Antibody Replacements Against a Bacterial Capsular Biosynthesis Protein

The target is a bacterial capsular biosynthesis protein, or possibly one domain of it. Its site spans helices, adjoining loops and a short stretch of strand, with acidic, basic and hydrophobic side chains close together.

Target sequence: MMDSFKEGGKKFVFDIDGVIALKREDLDYSQAQPNEKMIRIINALHDMGNTIALFTARGYVTGIDWSDVTKDQMERWGVKYDKLIMGKPNADYYVDDKNLNVEQLYDIFEE

Starting antibody Fv: VH: EVQLVESGGGLVQPGKSLKLSCEASGFTFSLLNMHWVRQAPGRGLESVAYINDDESNTKYADAVKGRFTVSRDNAKNLLFLQMNILKSEDTAMYYCARLLSGRPYWGQGTMVTVSS VL: DIQMTQSPSSLPASLGDRVTINCQASQDIYKLLNWYQQKPGKAPKLLIYYATRLADGVPSRFSGSGSGRDSSFTISSLESEDIGSYYCQQNGKGRETFGPGTKLEIK

Co-folded model of the target and the binder:
């Protein structure tokens, strides 16, 4: 159990599609639906005094600026965040030594 | 409730400067992209300037590049448009706008008249 | 910058007519296109967003279609309160830009 982030003061960077939003097969992000379990976790982390950044590959392939669509969704879904960062490279895999996967967060927050 | 209130318009002579302000309330201003849009009397809408949440990305209409500067103060919920070297064709109603997808909000506008 | 064109520039029509306004972007903007109505002396009012979605409180006689570079806006049966100017606006690339507008008038 990773108890240290329950004390606040940490910085978290979350992907959107497949994490905050349910994963879609197409690139029409206006159709995205909220992942309510993950949104509860993000909001709990923010309420504990952590900084939440969102980092998305939306529009990387097409050059379309999805930032206002994404900001609208985060507001409508009630996501508590401090910064939205566009321009994450599109990739098949992301490898990082600081990574938490979705299932680890569900286990920690008993979702 | 969302509010956007523009101020700073008026009558100015060509070549002079004017600074417009927009005070925002009822939403988290510091997270959102903001816009200045103008409309000359009897003419269509023209986007003048764009600024993202942290000022790292600004864009301007060609007609105002090098003369106008958009900026923001997120601590005070203020959006600004510095207009230098004003020309008669800059005469227009200037709107502050939050163009969030599906839920845009436009201020009432402030009139700028550039005339001798 | 993305240039937007709009046709027709002026549209005289009779009450009850089906009215269509066309919009074209200089680059692919997918469905990131809005339609606004503007009455004289008033701020623009959003009618359609994401090319096809009706904004809250907008009557169902209004509709939009299109993707990529080409979009259209339709009033299925013109009513007297629909008189005004109509603008398409892209928010898919760069600085948001507007079409030149269409004045809708009663014949």
């Amino acid at each position: 159990m990773m108890d240290s982030f329950k004390e606040g003061g940490k910085k978290f960077v979350f992907d959107i599609d497949g994490v905050i939003a349910l994963k879609r097969e197409d690139l029409d992000y206006s159709q995205a639906q909220p992942n309510e379990k993950m949104i509860r976790i993000i909001n709990a982390l923010h309420d504990m005094g952590n900084t939440i950044a969102l980092f998305t590959a939306r529009g990387y392939v097409t050059g379309i600026d999805w930032s206002d669509v994404t900001k609208d969704q985060m507001e409508r879904w009630g996501v508590k965040y401090d910064k939205l960062i566009m321009g994450k490279p599109n990739a098949d895999y992301y490898v990082d030594d600081k990574n938490l996967n979705v299932e680890q967060l569900y286990d920690i927050f008993e979702e | 409730e969302v509010q956007l209130v523009e101020s700073g318009g008026g009558l100015v002579q060509p070549g002079k400067s004017l600074k417009l302000s927009c005070e925002a309330s009822g939403f988290t201003f510091s997270l959102l992209n903001m816009h200045w849009v103008r409309q000359a009397p009897g003419r269509g809408l023209e986007s003048v300037a764009y600024i993202n949440d942290d000022e790292s990305n600004t864009k301007y209409a060609d007609a105002v590049k090098g003369r106008f500067t958009v900026s923001r103060d997120n601590a005070k919920n203020l959006l600004f448009l510095q207009m230098n070297i004003l020309k008669s064709e800059d005469t227009a109603m200037y709107y502050c706008a939050r163009l969030l997808s599906g839920r845009p909000y436009w201020g009432q506008g402030t009139m700028v008249t550039v005339s001798s | 910058d993305i240039q937007m064109t709009q046709s027709p520039s002026s549209l005289p029509a009779s009450l009850g007519d089906r009215v269509t306004i066309n919009c074209q972007a200089s680059q692919d903007i997918y469905k990131l296109l809005n339609w606004y109505q503007q009455k004289p002396g008033k701020a623009p009012k959003l009618l359609i967003y994401y090319a096809t979605r009706l904004a809250d409180g907008v009557p169902s006689r209004f509709s939009g279609s299109g993707s990529g570079r080409d979009s259209s806006f339709t009033i299925s049966s013109l009513e007297s309160e629909d008189i005004g100017s109509y603008y398409c606006q892209q928010n898919g690339k760069g600085r948001e830009t507007f079409g030149p507008g269409t004045k809708l008038e009663i014949k």

All structures and outcomes here are model predictions, not experimental measurements. Antibody residues carry H: or L: for the heavy or light chain, and target residues have no prefix. Numbering runs sequentially along each chain. Each mutant is made from the template, meaning the best design so far, and is compared with it.

Would H:R103Y with L:R53T hurt the antibody's modelled grip on the target?

Prediction: Yes, binding is expected to weaken, so the template stays. In CDR-H3, H:Arg103 forms salt bridges with Asp72 and Glu75, whereas tyrosine only rests against Glu75. In CDR-L2, the short threonine loses the hydrogen bonds that L:Arg53 makes to Ser30. New hydrogen bonds to Arg76 from other residues apparently fail to compensate, and either replacement could be responsible.

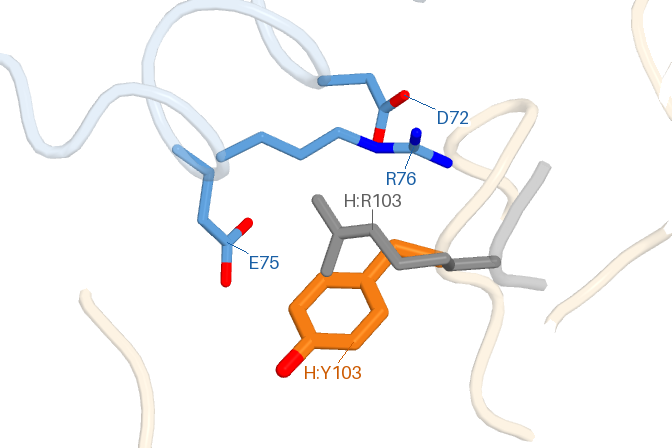
H:R103Y beside Asp72, Glu75 and Arg76, with the old side chain gray, the new one orange and target residues blue. Only one of the repeated predictions is pictured each time, with dashes for its possible hydrogen bonds; the description keeps to bonds found in a majority of the models.

Should the H:G102S mutant be considered a downgrade from the template?

Prediction: No, it is essentially a lateral move, and the template is unchanged. This CDR-H3 glycine has no lasting contact with the target, while serine hydrogen-bonds to Asp72 through both backbone and side chain. Its neighbor H:Ser101 loses contact with Val69, which may cancel the gain.

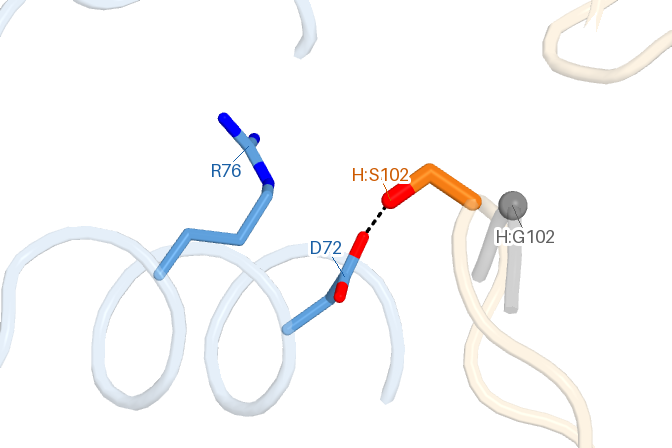
H:G102S with target residues Asp72 and Arg76.

What do H:G102S, L:G92A and L:E96R together do to the interaction?

Prediction: They tighten the computed interaction, and this mutant becomes the template. In CDR-L3, L:Glu96 sits near Asp68, acid against acid, whereas arginine forms salt bridges with Asp65 and Asp68. L:Ala92 keeps the backbone hydrogen bond to Asp65, and H:Ser102 bonds to Asp72 and Arg76, although H:Arg103 loses its bridge to Asp72. Since the serine alone changes little, the charge reversal is the likeliest cause, but it is not tested separately.

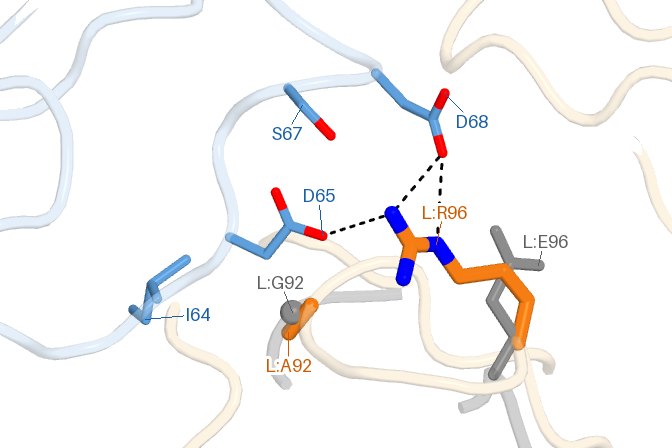
L:G92A and L:E96R near Ile64, Asp65, Ser67 and Asp68.

Would combining H:D53L, L:Y50Q and L:R96K hurt the predicted grip?

Prediction: Yes, binding is expected to weaken greatly, and the template stands. In the template, H:Asp53 of CDR-H2 pairs with Lys83, L:Tyr50 lies against Ser30 and Val69, and L:Arg96 pairs with Asp65 and Asp68. The mutant cannot be placed reliably on the target, so its contacts are unknown. Removing an acid and an aromatic ring while reshaping a base may disturb too much at once.

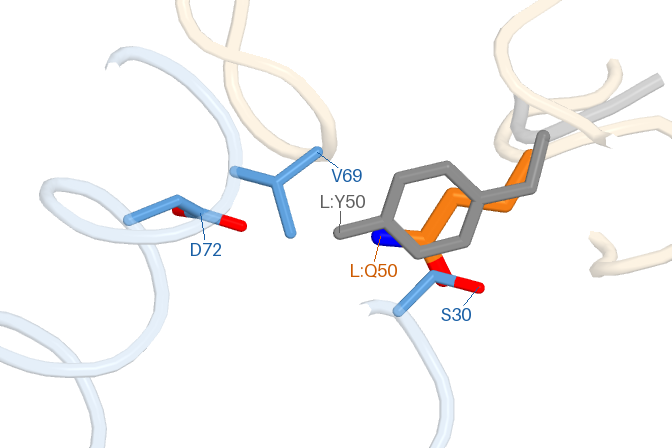
L:Y50Q with target residues Ser30, Val69 and Asp72.

Is the mutant carrying H:L32Y and L:K93H a downgrade?

Prediction: No, it is an upgrade, and both replacements enter the template. In CDR-H1, tyrosine preserves the leucine's contact with Lys71 and adds a hydrogen bond to Glu75, which a leucine side chain cannot make. L:Lys93 only grazes the loop from Gly63 to Asp65, while histidine settles against Ile64 as L:Leu32 loses that contact. Either ring, or both, may supply the benefit.

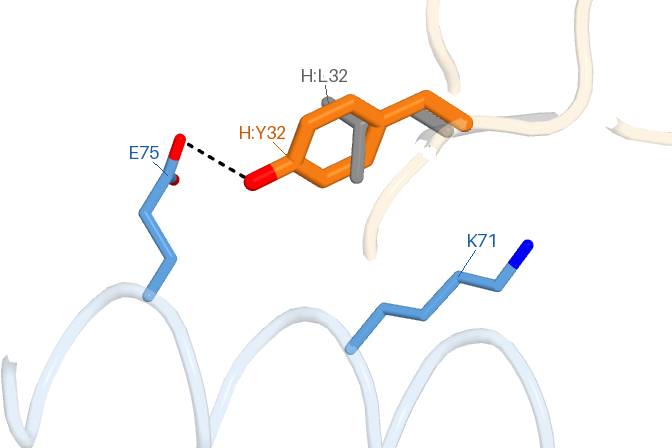
H:L32Y beside the target's Lys71 and Glu75.

What does H:L100Y do to the interaction with the target?

Prediction: It loosens the modelled interaction, so leucine stays. H:Leu100 in CDR-H3 rests on the helix at Asp68 and Asp72, and tyrosine shifts that contact to Lys71 and Asp72. Meanwhile H:Asn33 loses its hydrogen bonds to Ser67 and Asp68, and H:Ser102 its backbone bond to Asp72. The bulkier ring probably pushes these polar neighbors out of position, outweighing gains on the light chain.

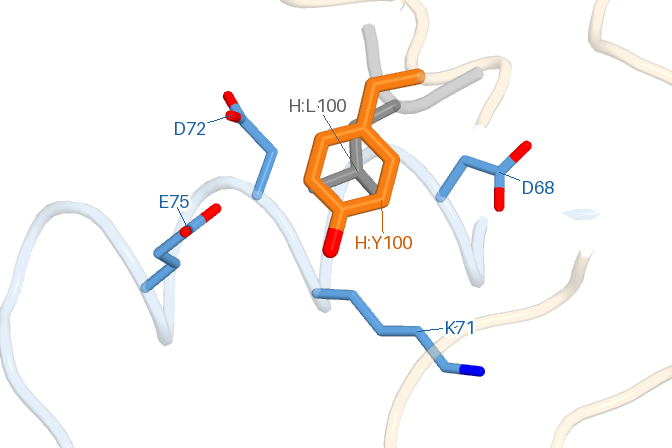
H:L100Y among Asp68, Lys71, Asp72 and Glu75.

Would L:K31N hurt the antibody's computed hold on the target?

Prediction: No, binding is expected to hold steady, and the replacement is not adopted. L:Lys31 in CDR-L1 has no stable partner, while asparagine hydrogen-bonds to Asp28 and Ser30. However, the adjacent L:Tyr30 gives up its own bond to Asp28, so the change looks more like an exchange than an addition.

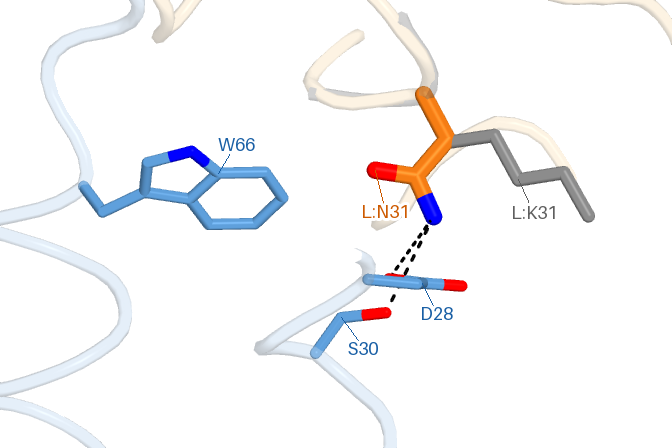
L:K31N with target residues Asp28, Ser30 and Trp66.

Does H:S30R count as a downgrade from the template?

Prediction: No, it is an upgrade and is carried forward. The small CDR-H1 serine makes no lasting contact, but arginine reaches Asp82, forming a salt bridge with its side chain and a hydrogen bond with its backbone. H:Ser101 also gains a bond to the Val69 backbone. This replacement stands alone, and its length and positive charge plausibly explain the gain.

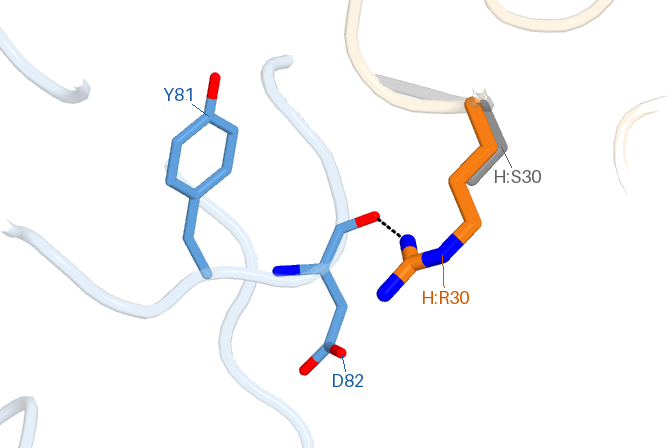
H:S30R beside the target's Tyr81 and Asp82.

What happens to the interaction with H:Y32R, L:I29L and L:H93V?

Prediction: The computed interaction loosens sharply, and none is kept. H:Arg32 still lies against Lys71 and turns the Glu75 hydrogen bond into a salt bridge. L:Val93 only brushes Ile64, where histidine sits snugly, and neither L:Ile29 nor L:Leu29 steadily engages the target. CDR-H3 also loses contacts with Val69, Lys71 and Asp72. These losses may matter more than the new bridge, but the contacts do not single out a cause.

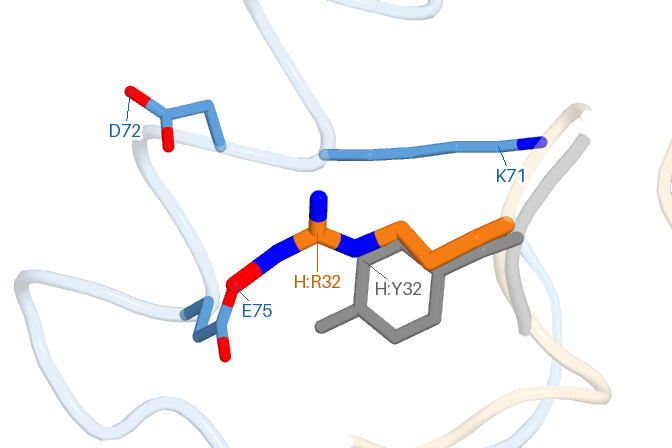
H:Y32R near Lys71, Asp72 and Glu75.

Would H:D54E with H:R103F hurt the modelled grip?

Prediction: Yes, weaker binding is expected, and the template remains. H:Glu54 preserves the salt bridge to Lys83, but neighboring H:Asp53 loses its own. H:Phe103 lies against Glu75 and Arg76 as arginine does, removing the like charge near Arg76 but also the bridge to Glu75. Both mutants with an aromatic ring here fare worse, suggesting that the charge is useful, though each has a second replacement.

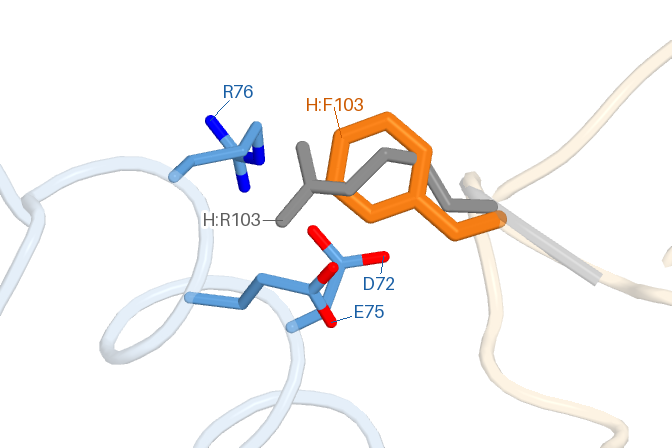
H:R103F with target residues Asp72, Glu75 and Arg76.

Should the combination of H:L99V, H:L100V and L:R96L be considered a downgrade?

Prediction: Yes, a large one, and it is set aside. H:Leu99 and H:Val99 alike merely skim Asp68, while the shorter H:Val100 retains Asp72 but loses Asp68 and Lys71. Uncharged L:Leu96 forfeits the salt bridges to Asp65 and Asp68. Lost charge pairing and thinner packing on the helix probably both contribute.

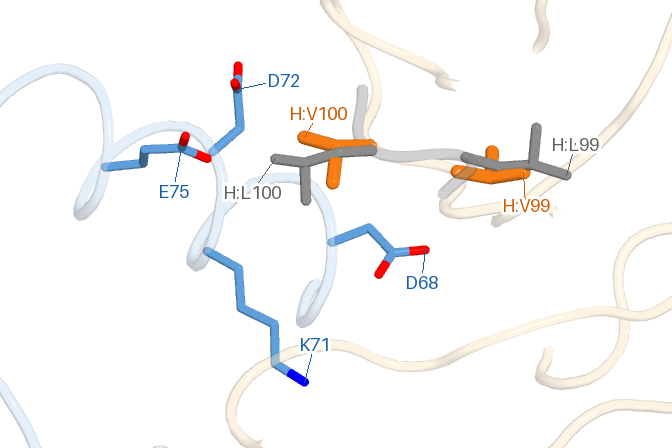
H:L100V and H:L99V near Asp68, Lys71, Asp72 and Glu75.

How does H:L31S affect the interaction with the target?

Prediction: It greatly loosens the predicted interaction, so leucine is retained. Serine keeps this CDR-H1 position's backbone hydrogen bond to Lys71 but loses the packing against Tyr81 and Asp82. H:Arg30 also lets go of Asp82, and H:Asn33 loses its bond to Asp68. The leucine's nonpolar bulk seems to seat the loop so that its neighbors can reach their partners.

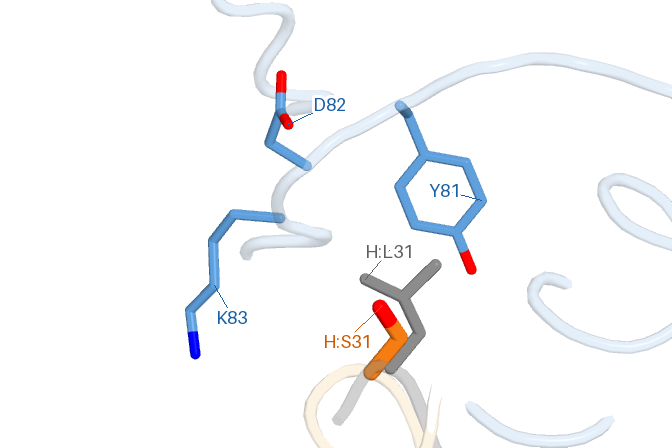
H:L31S beside Tyr81, Asp82 and Lys83.

Would H:D53S, L:I29D and L:N91R together hurt the computed grip?

Prediction: Yes, much weaker binding is expected, and the template is unchanged. H:Asp53 now bridges Lys71 and Lys83, whereas serine offers only a hydrogen bond to Lys71. L:Arg91 gains a salt bridge to Asp68, which the asparagine hardly reaches, but that does not rescue the mutant. L:Asp29 has no steady target contact and may unsettle CDR-L1 by putting charge in a hydrophobic position, since L:Tyr30 stops resting on Asp28.

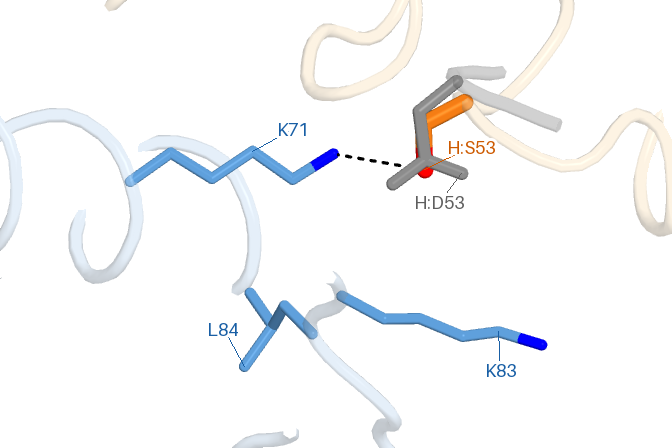
H:D53S with target residues Lys71, Lys83 and Leu84.

Is H:L31F a step down from the template?

Prediction: Yes, a steep one, and it is not kept. Phenylalanine maintains the backbone bond to Lys71 and touches Asp82, but loses Tyr81. The salt bridges from H:Arg30 to Asp82 and from H:Asp53 to Lys83 also disappear. Given the similar outcome with serine, this position seems to depend on leucine's shape as well as its hydrophobicity.

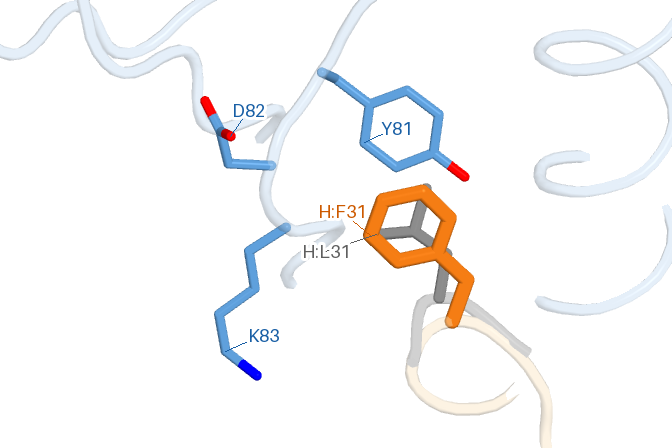
H:L31F near the target's Tyr81, Asp82 and Lys83.

What do H:L31W, H:Y32L and H:D53E do to the interaction?

Prediction: They loosen the modelled interaction severely, and the template stays. H:Trp31 touches Tyr81 but not Asp82, which H:Arg30 also releases. Returning to H:Leu32 removes the Glu75 hydrogen bond and most contact with Lys71, and H:Arg98 loses its bridge to Glu75. H:Glu53 pairs with Lys71 but no longer with Lys83. The result fits a preference for H:Leu31, although all three replacements could contribute.

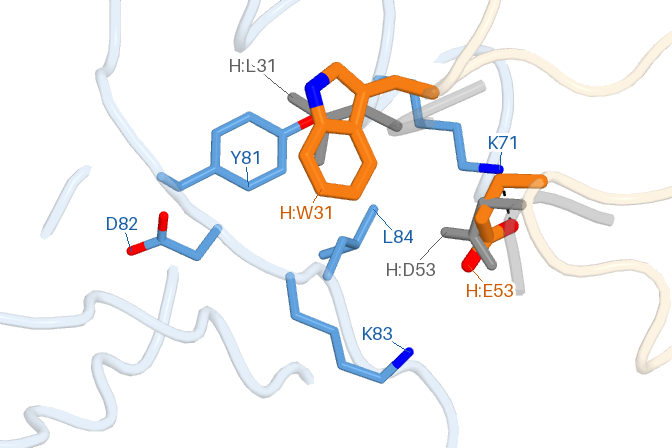
H:L31W and H:D53E among Lys71, Tyr81, Asp82, Lys83 and Leu84.

Would H:R30A with L:R96D hurt the antibody's predicted hold?

Prediction: Yes, binding is expected to fall sharply, so both arginines remain. Alanine cannot reach Asp82, and L:Asp96 replaces the salt bridges to Asp65 and Asp68 with a negative charge close to Asp68. A new backbone bond from L:Gly94 to Asp65 appears to be little compensation for lost attraction and likely repulsion.

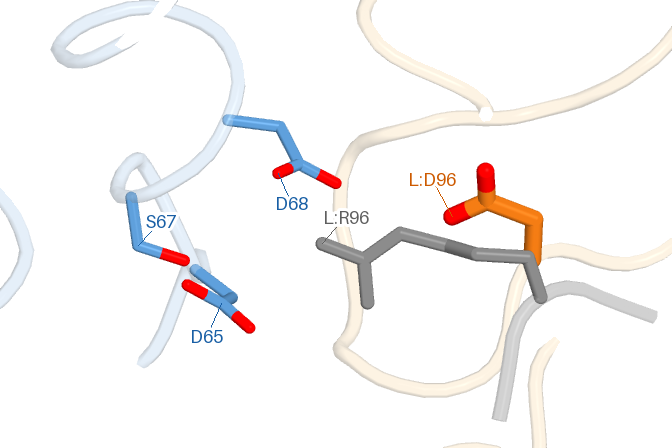
L:R96D beside Asp65, Ser67 and Asp68.

Should H:D53E with L:A92K be considered a downgrade?

Prediction: Yes, a large one, and neither is adopted. Glutamate again pairs with Lys71 but not Lys83, and H:Asp54 loses its Lys83 bridge too. L:Lys92 leans on Ile64 but lacks the alanine's backbone hydrogen bond to Asp65. The longer acid may fit poorly between the target's lysines despite its unchanged charge, though the light-chain replacement could matter as much.

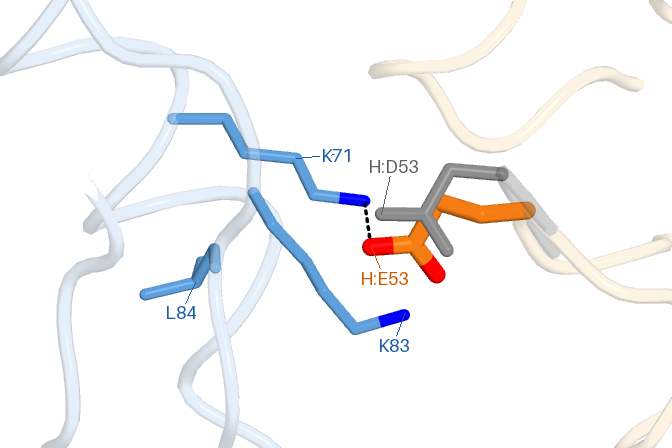
H:D53E with target residues Lys71, Lys83 and Leu84.

The best design overall carries H:S30R, H:L32Y, H:G102S, L:G92A, L:K93H and L:E96R. It is predicted to bind far better than the starting antibody, with a confidently modelled interface.

Final sequence: VH: EVQLVESGGGLVQPGKSLKLSCEASGFTFRLYNMHWVRQAPGRGLESVAYINDDESNTKYADAVKGRFTVSRDNAKNLLFLQMNILKSEDTAMYYCARLLSSRPYWGQGTMVTVSS VL: DIQMTQSPSSLPASLGDRVTINCQASQDIYKLLNWYQQKPGKAPKLLIYYATRLADGVPSRFSGSGSGRDSSFTISSLESEDIGSYYCQQNAHGRRTFGPGTKLEIK

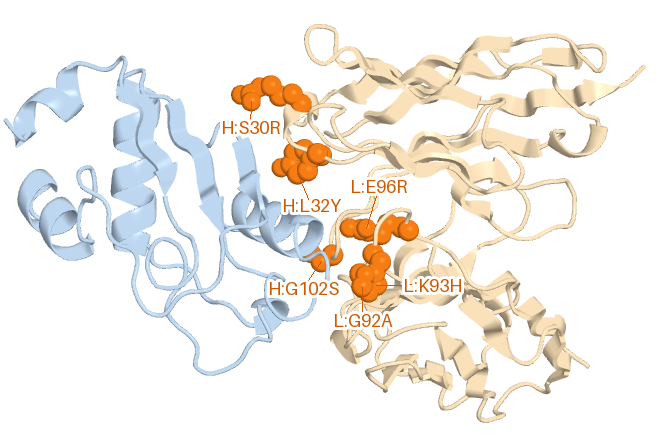
The whole final complex, with the target pale blue, the antibody pale orange and side chains that differ from the start as orange spheres.

The predictions favor a binder that matches this target's charges locally. Arginine suits the acidic spots, with H:Arg30 facing Asp82, L:Arg96 facing Asp65 and Asp68, and H:Arg98 and H:Arg103 facing Glu75. Short acids suit the lysines, with H:Asp53 and H:Asp54 at Lys83 and the former also at Lys71. Of these, only H:Arg30 is supported by a single replacement.

The predictions also favor medium-sized hydrophobic side chains, H:Leu31 against Tyr81 and Asp82 and H:Leu100 against the helix, with H:Tyr32 and H:Asn33 supplying hydrogen bonds nearby. On the light chain, the rings of L:Tyr30, L:Tyr50 and L:His93 cover Trp66, Val69 and Ile64 respectively, while the small L:Ala92 bonds to the backbone of Asp65.

They argue against shrinking H:Leu31, putting aromatic rings in place of H:Leu31 or H:Leu100, removing or reversing the charge of L:Arg96, and lengthening or neutralizing H:Asp53. A new hydrogen bond or salt bridge is best weighed against the neighboring contacts it displaces.